The target is a beta-lactamase-inhibitor-like, PepSY-like domain-containing protein from a Chitinophagaceae bacterium.

Target sequence: MATVALTVSAFAADVNKVSYRAIKHFTAEFKAAENVKWEVKEQFTRARFMYDGIPMEIYYSTDGELIGTSRLVQFESLPTRALVSLKERYKGYDFAEVIYFEHAQEGTHFYITAIKDGIKKVLKVDTEGSVSVFTKY

Starting nanobody, numbered sequentially along the chain: QVQLQESGGGLVQAGGSLRLSCAASGTILRILAMGWYRQAPGKERELVAGIFFGGYTTYADSVKSRFTISRDNAKNTVYLQMNSLKPEDTAVYYCAADPLGGGYDDYWGQGTQVTVSS

Predicted starting complex, target first:
Amino acid sequence: MATVALTVSAFAADVNKVSYRAIKHFTAEFKAAENVKWEVKEQFTRARFMYDGIPMEIYYSTDGELIGTSRLVQFESLPTRALVSLKERYKGYDFAEVIYFEHAQEGTHFYITAIKDGIKKVLKVDTEGSVSVFTKY
Amino acid sequence: QVQLQESGGGLVQAGGSLRLSCAASGTILRILAMGWYRQAPGKERELVAGIFFGGYTTYADSVKSRFTISRDNAKNTVYLQMNSLKPEDTAVYYCAADPLGGGYDDYWGQGTQVTVSS
Repeated sequence: MATVALTVSAFAADVNKVSYRAIKHFTAEFKAAENVKWEVKEQFTRARFMYDGIPMEIYYSTDGELIGTSRLVQFESLPTRALVSLKERYKGYDFAEVIYFEHAQEGTHFYITAIKDGIKKVLKVDTEGSVSVFTKY
Repeated sequence: QVQLQESGGGLVQAGGSLRLSCAASGTILRILAMGWYRQAPGKERELVAGIFFGGYTTYADSVKSRFTISRDNAKNTVYLQMNSLKPEDTAVYYCAADPLGGGYDDYWGQGTQVTVSS
């Protein structure tokens, strides 16, 4: 019974389960990608890889349509306007790691978790440095 | 660490409706893709509905048109509106969150029982 309860996850060898549409797009866009690891999940398909020494992730719908790409960046990689704005408007907050996300449909943004006294906000920063509270869908 | 808390399960008659909620709390270090999974006795866990950051949604074929997933990003809460419930929907429903933009492991809730009577 215990062995029946165990679920084997296929992390590194999922490529045979990846939709053709996703594979075609990935190989065309990231020809020099290294250490590519596919994960086929029920909600989406994800590839983690190195490109020119930079760890990256790319996300596809179950039908193989591009959702977007992401990587971590340093806080100092934010536009100067955003850095100034964060220090002025969010004085006393701690900032978590910065996610650079290129949505296929929503455009490119940085996402930052700002924390003060247990209160958390996710901030959205556009490429021109405007900072807003990420509030809903 | 992120903690997930499900609520809204219970007993309902066939044809009825329930609304499940899943609140993410704790230190949120990444944006999350969130979803609902279910497991009936003796069956494998299956995706019911998922919502990706940015609004992309997906549904299991067996629940399309009956269930609707939504998300309140300001509250980091995901909802599953379940309409026209069938006895086959009886299961433990789990909220899960996948951190985007890094190699973090998934987060899972403890589950909430949904029982649909004939």

Every structure and outcome here is a computer prediction, and none has been measured in the lab.

Is the nanobody predicted to bind more tightly with alanine 33 to serine and phenylalanine 52 to tyrosine? No, far less tightly. In the parent sequence, CDR2's Phe52 rests against the target's Phe44, Tyr59, Ile67 and Phe101, while Ala33 only grazes the surface. The variant has no reliably modelled binding position. New hydroxyl groups may suit this greasy patch poorly, but neither substitution can be blamed alone.

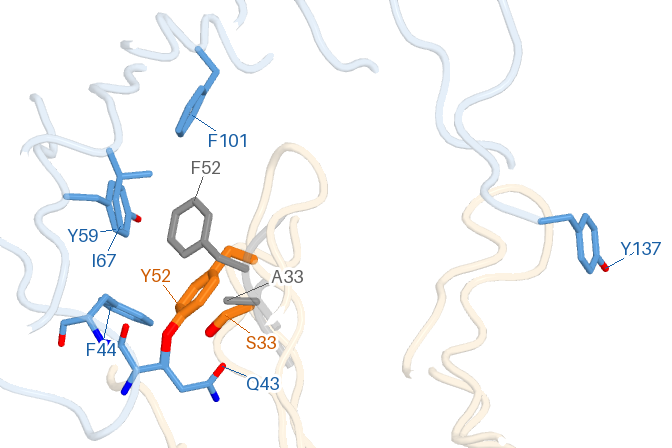
Phenylalanine 52 to tyrosine and alanine 33 to serine near the target's Gln43, Phe44, Tyr59 and Ile67, with old side chains gray, new ones orange and target residues blue. These views use one predicted model apiece and draw its polar contacts as dashes; some don't hold up in repeat predictions, and the text doesn't count them.

Where does isoleucine 31 to asparagine, with glycine 50 to tryptophan, land against the parent sequence? Far below it in the prediction. The binder's Ile31 lay against the target's Phe101 and Tyr111, and polar asparagine makes little contact. Trp50 reaches the target's Gln43 and Phe44, but neighboring Phe52 leaves target Phe101. Lost hydrophobic contact, crowding or both could be responsible.

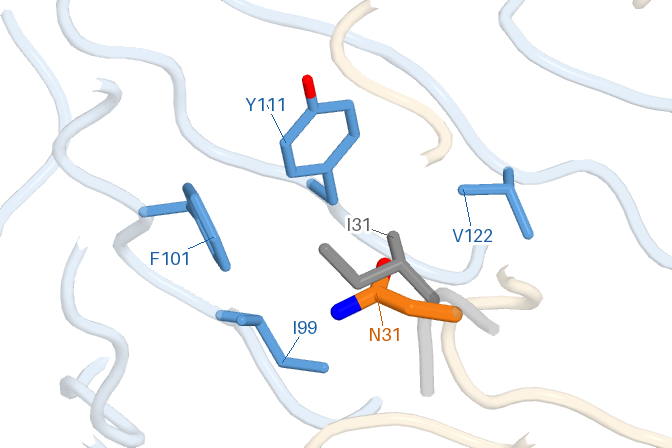
Isoleucine 31 to asparagine near the target's Ile99, Phe101 and Tyr111.

Would ordering glycine 101 to phenylalanine give a better binder? No, the prediction is an equivalent one. This CDR3 glycine made backbone hydrogen bonds to the target's Glu57 and Tyr59. Phenylalanine keeps the first and spreads over target residues 55 to 57 and 70 to 72. The binder's Leu32 also gains contacts, but its Ile31 and Phe52 lose some, perhaps cancelling the benefit.

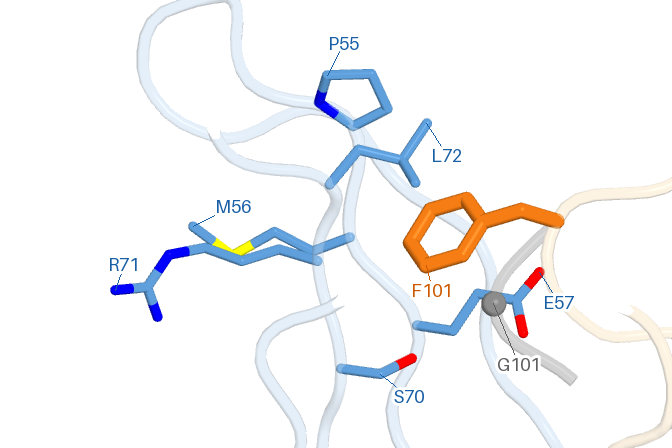
Glycine 101 to phenylalanine by the target's Met56, Glu57 and Arg71, with the old binder overlaid on the new pose.

Do glycine 26 to aspartate and glycine 55 to tryptophan tighten predicted binding? No, they weaken it. Neither glycine did much at the interface. Now Asp26 forms a salt bridge with the target's Lys120, and Trp55 meets its His103, Glu106 and Tyr137. However, the binder's Ile31 leaves target Phe101 and Tyr111, and its Phe53 leaves target Phe134. The new contacts seem a poor trade for the old.

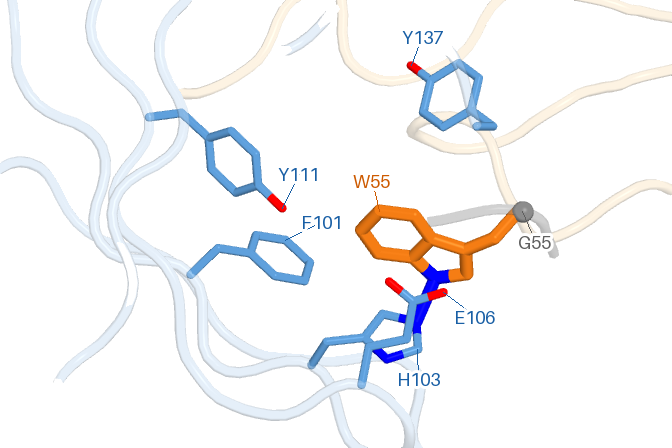
Glycine 55 to tryptophan near the target's His103, Glu106 and Tyr137.

Where do aspartate 98 to tryptophan and glycine 101 to histidine put the design? On par with the parent sequence, as modelled. Trp98 gives up salt bridges to the target's Lys41 and Arg46 and lies against its Lys41, Gln43 and Phe44. His101 occupies much the same site as phenylalanine did and hydrogen bonds to target Ser70. The binder's Ile31 again loses its aromatic partners, so gains and losses may balance.

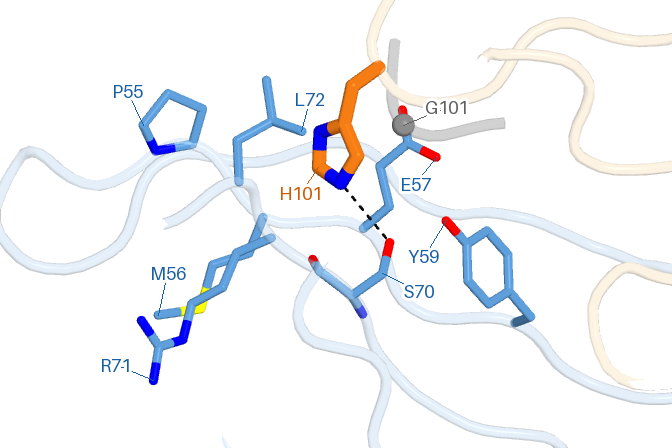
Glycine 101 to histidine by the target's Glu57, Ser70 and Arg71, with the old binder overlaid on the new pose.

Is proline 99 to leucine, with leucine 100 to methionine, worth ordering? Yes, it is predicted to be a better binder. The CDR3 proline made little contact, whereas Leu99 forms a backbone hydrogen bond to the target's Arg46. Leu100 touched target Tyr59 and Phe101, and Met100 shifts to target Ile99 and Phe101. In CDR1, Leu32 settles on the target's Phe44 and Tyr59 as Ile31 lets go. Removing the rigid proline may let the loop fit better, though the substitutions are not tested apart. This becomes the parent sequence.

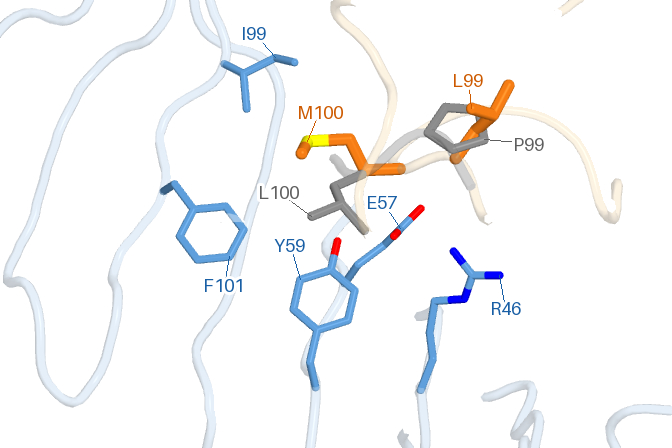
Proline 99 to leucine and leucine 100 to methionine near the target's Arg46, Tyr59, Ile99 and Phe101.

Does glycine 101 to phenylalanine tighten predicted binding in this new background? Yes, it does. The ring again covers the target's Pro55, Met56, Glu57, Ser70, Arg71 and Leu72, keeping the backbone bond to Glu57. This time nothing is lost elsewhere. The parent has already shed the Ile31 contacts and the backbone bond to target Tyr59, which may explain why a once neutral substitution now pays. It is carried forward.

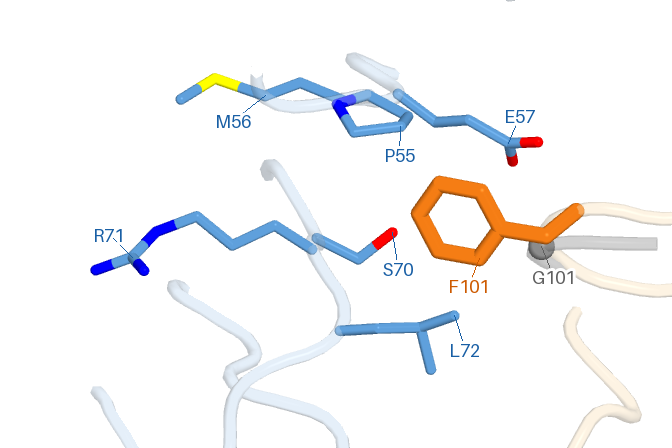
Glycine 101 to phenylalanine against the target's Pro55, Met56, Glu57, Ser70, Arg71 and Leu72.

Where does glycine 54 to aspartate land? Level with the parent sequence in the prediction. The CDR2 glycine only skimmed the target, and aspartate hydrogen bonds to its His103. Meanwhile the binder's Tyr56 leaves target Ile67, and framework Asn73 loses a backbone bond to target Thr135, plausibly offsetting the gain.

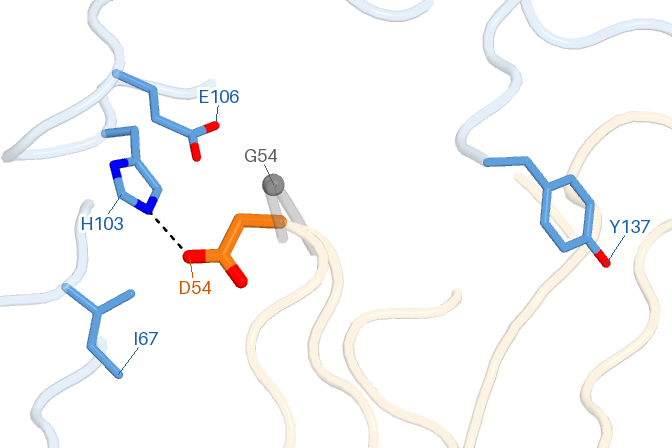
Glycine 54 to aspartate near the target's Ile67, His103 and Glu106.

Would glycine 54 to phenylalanine plus aspartate 98 to threonine be a better order? Yes, a better binder is expected. Phe54 adds a ring against the target's Ile67, Phe101 and His103, a good match for a largely hydrophobic surface. Thr98 still touches target Lys41 and Phe44. It gives up aspartate's salt bridges, but also removes a negative charge close to target Glu39. Either substitution could be helping, and both join the parent sequence.

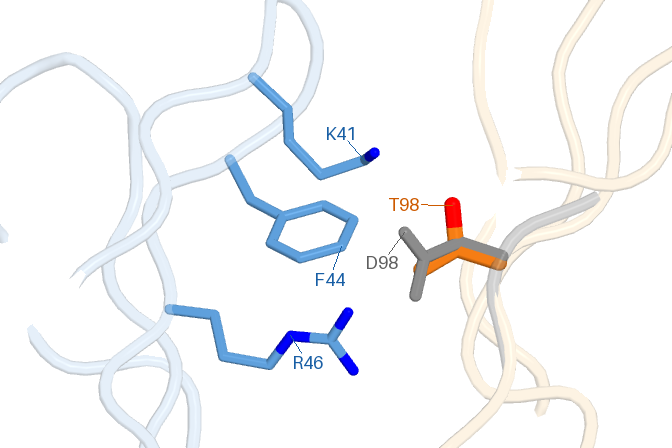
Aspartate 98 to threonine beside the target's Lys41, Phe44 and Arg46.

Is aspartate 106 to serine predicted to bind more tightly? No, about as tightly. The CDR3 aspartate formed a salt bridge with the target's Lys41, which serine hardly reaches. That bridge seems to add little, as is common when water competes for both charges.

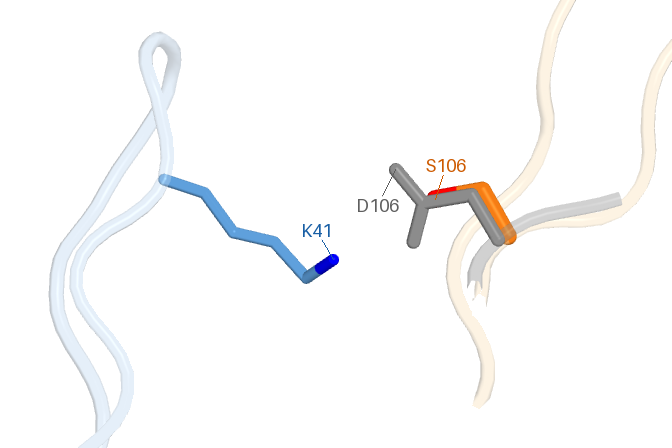
Aspartate 106 to serine beside the target's Lys41.

Where does arginine 30 to asparagine, with glycine 55 to methionine, fall? Far below the parent sequence in the prediction. CDR1's Arg30 lay along the target's Glu97 and formed a salt bridge that short, neutral asparagine cannot replace. Met55 reaches target Glu106, but the binder's Phe53 again leaves target Phe134, and framework Leu47 loses its backbone bond to target Glu42. The broken bridge is a plausible cause, though filling position 55 may also cost.

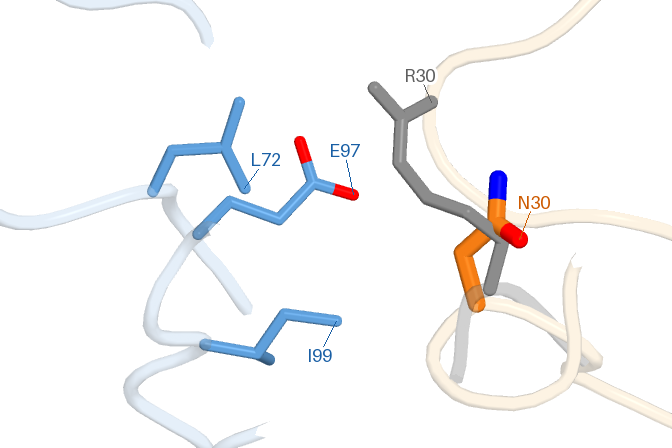
Arginine 30 to asparagine near the target's Leu72, Glu97 and Ile99.

Would ordering leucine 29 to alanine with threonine 58 to asparagine bring an improvement? No, an equivalent binder is predicted. Leu29 touched the target's Glu97, Ile99, Tyr111, Ile112 and Val122, and alanine keeps only Val122. In exchange, binder residues 28 and 29 make backbone hydrogen bonds to target Tyr137, which may compensate. Position 58 only brushes target Gln43 either way.

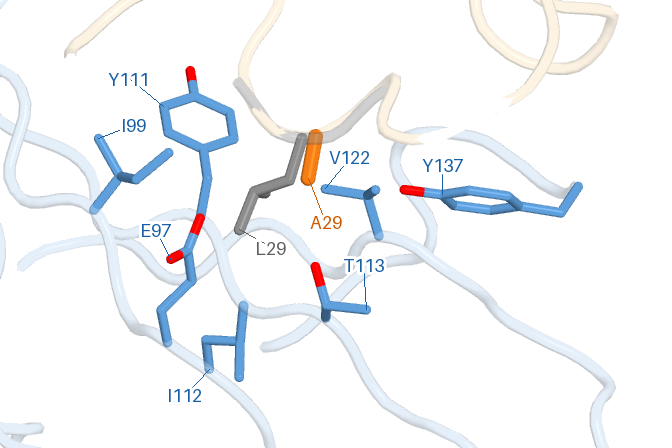
Leucine 29 to alanine near the target's Ile99, Tyr111, Val122 and Tyr137.

Does glycine 50 to lysine strengthen predicted binding? No, it weakens it. Lysine presses on the target's Gln43, which glycine scarcely touched. Around it, the binder's Leu47 loses its bond to target Glu42, Phe52 leaves target Ile67, and Thr98 leaves target Lys41. Together with the earlier tryptophan, this suggests little room for a large side chain here.

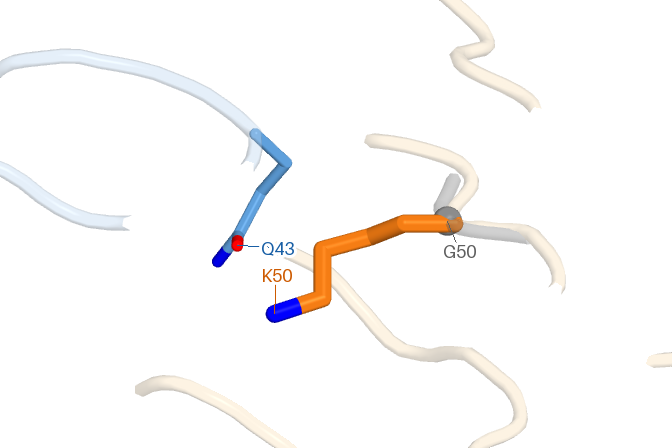
Glycine 50 to lysine beside the target's Gln43.

Where does leucine 29 to alanine land when paired with tyrosine 104 to aspartate? On par, according to the prediction. Ala29 again trades side-chain contacts for a backbone bond to the target's Tyr137. CDR3's Tyr104 rested on target Glu39. Aspartate forms salt bridges with target Lys37 and Arg48 but sits near that glutamate, so repulsion may offset attraction.

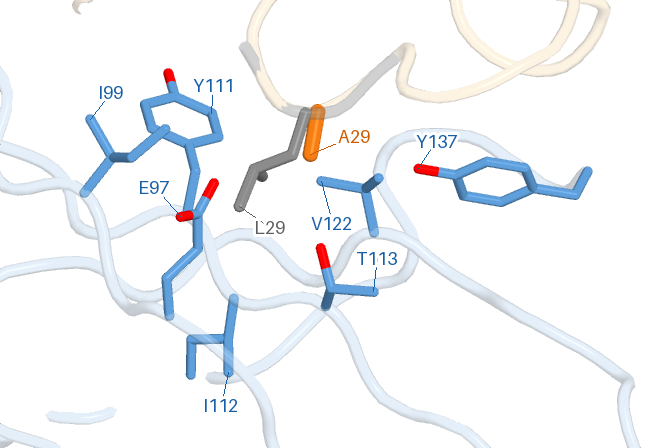
Leucine 29 to alanine by the target's Glu97, Ile99, Val122 and Tyr137.

Would alanine 33 to proline and leucine 99 to phenylalanine make a better order? No, a much worse binder is predicted. Pro33 sits more firmly on the target's Phe44 than alanine did, and Phe99 keeps the backbone bond to target Arg46 while adding one to Arg48. The binder's Leu29 loses several contacts, but the alanine variants tolerated that, so the contacts do not explain the drop. Proline may strain the backbone near CDR1.

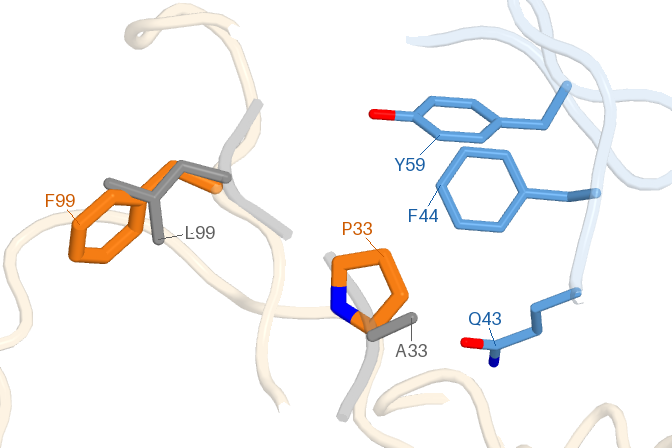
Alanine 33 to proline and leucine 99 to phenylalanine, with the target's Gln43, Phe44 and Tyr59.

Is phenylalanine 54 to aspartate expected to bind more tightly? No, less tightly. Aspartate hydrogen bonds to the target's His103 as before, but abandons its Ile67 and Phe101. Since aspartate earlier matched glycine, this lone substitution suggests that the ring contributed to the gain it shared with Thr98.

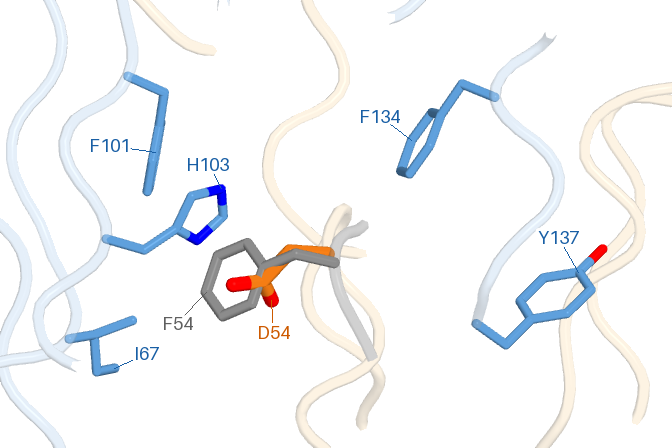
Phenylalanine 54 to aspartate near the target's Ile67, Phe101 and His103.

Where do glycine 55 to arginine and glycine 103 to serine leave the design? Below the parent sequence in the prediction. Ser103 keeps glycine's backbone bond to the target's Arg48, and Arg55 gains a salt bridge with target Glu106. But the binder's Phe53 leaves target Phe134, as with every replacement at 55, and its Phe54 shifts from target Ile67 to Phe134. Gly55 may preserve the shape of CDR2, although it is never changed alone.

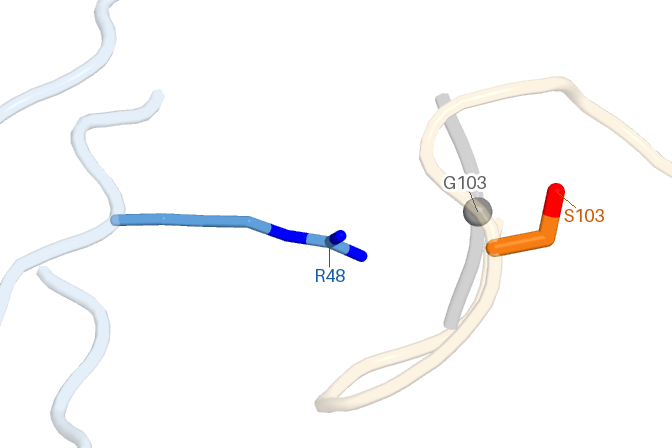
Glycine 103 to serine beside the target's Arg48.

The best design carries Phe54, Thr98, Leu99, Met100 and Phe101. It is predicted to bind far better than the starting nanobody, with a confidently modelled interface.

Final sequence: QVQLQESGGGLVQAGGSLRLSCAASGTILRILAMGWYRQAPGKERELVAGIFFFGYTTYADSVKSRFTISRDNAKNTVYLQMNSLKPEDTAVYYCAATLMFGGYDDYWGQGTQVTVSS

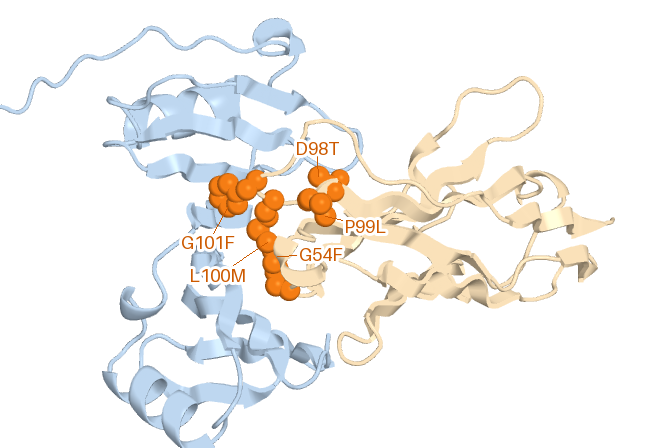
The final complex, with the target pale blue, the binder pale orange and the side chains that differ from the start as orange spheres.

So what does this target want? The predictions favor hydrophobic cover across its strands. The binder's phenylalanines at 52, 53 and 54 together cover the target's Phe44, Ile67, Phe101, His103, Tyr111 and Phe134, supported by Leu32 and Met100. A ring at binder position 101 suits the patch around target Met56 and Leu72, with a benefit that appears once Leu99 and Met100 are in place.

The favored polar contacts are the binder's Arg30 with target Glu97, and backbone bonds from CDR3 to target Arg46, Glu57 and Arg48 and from Leu47 to target Glu42. Binder positions 29, 58, 104 and 106 look more forgiving, and 98 needs no charge.

The predictions argue against bulk at binder position 50 and aspartate in place of Phe54. On the weaker evidence of paired substitutions, they also favor keeping Ala33, Phe52 and Gly55. Avoid counting on extra salt bridges, since no variant that adds one improves predicted binding.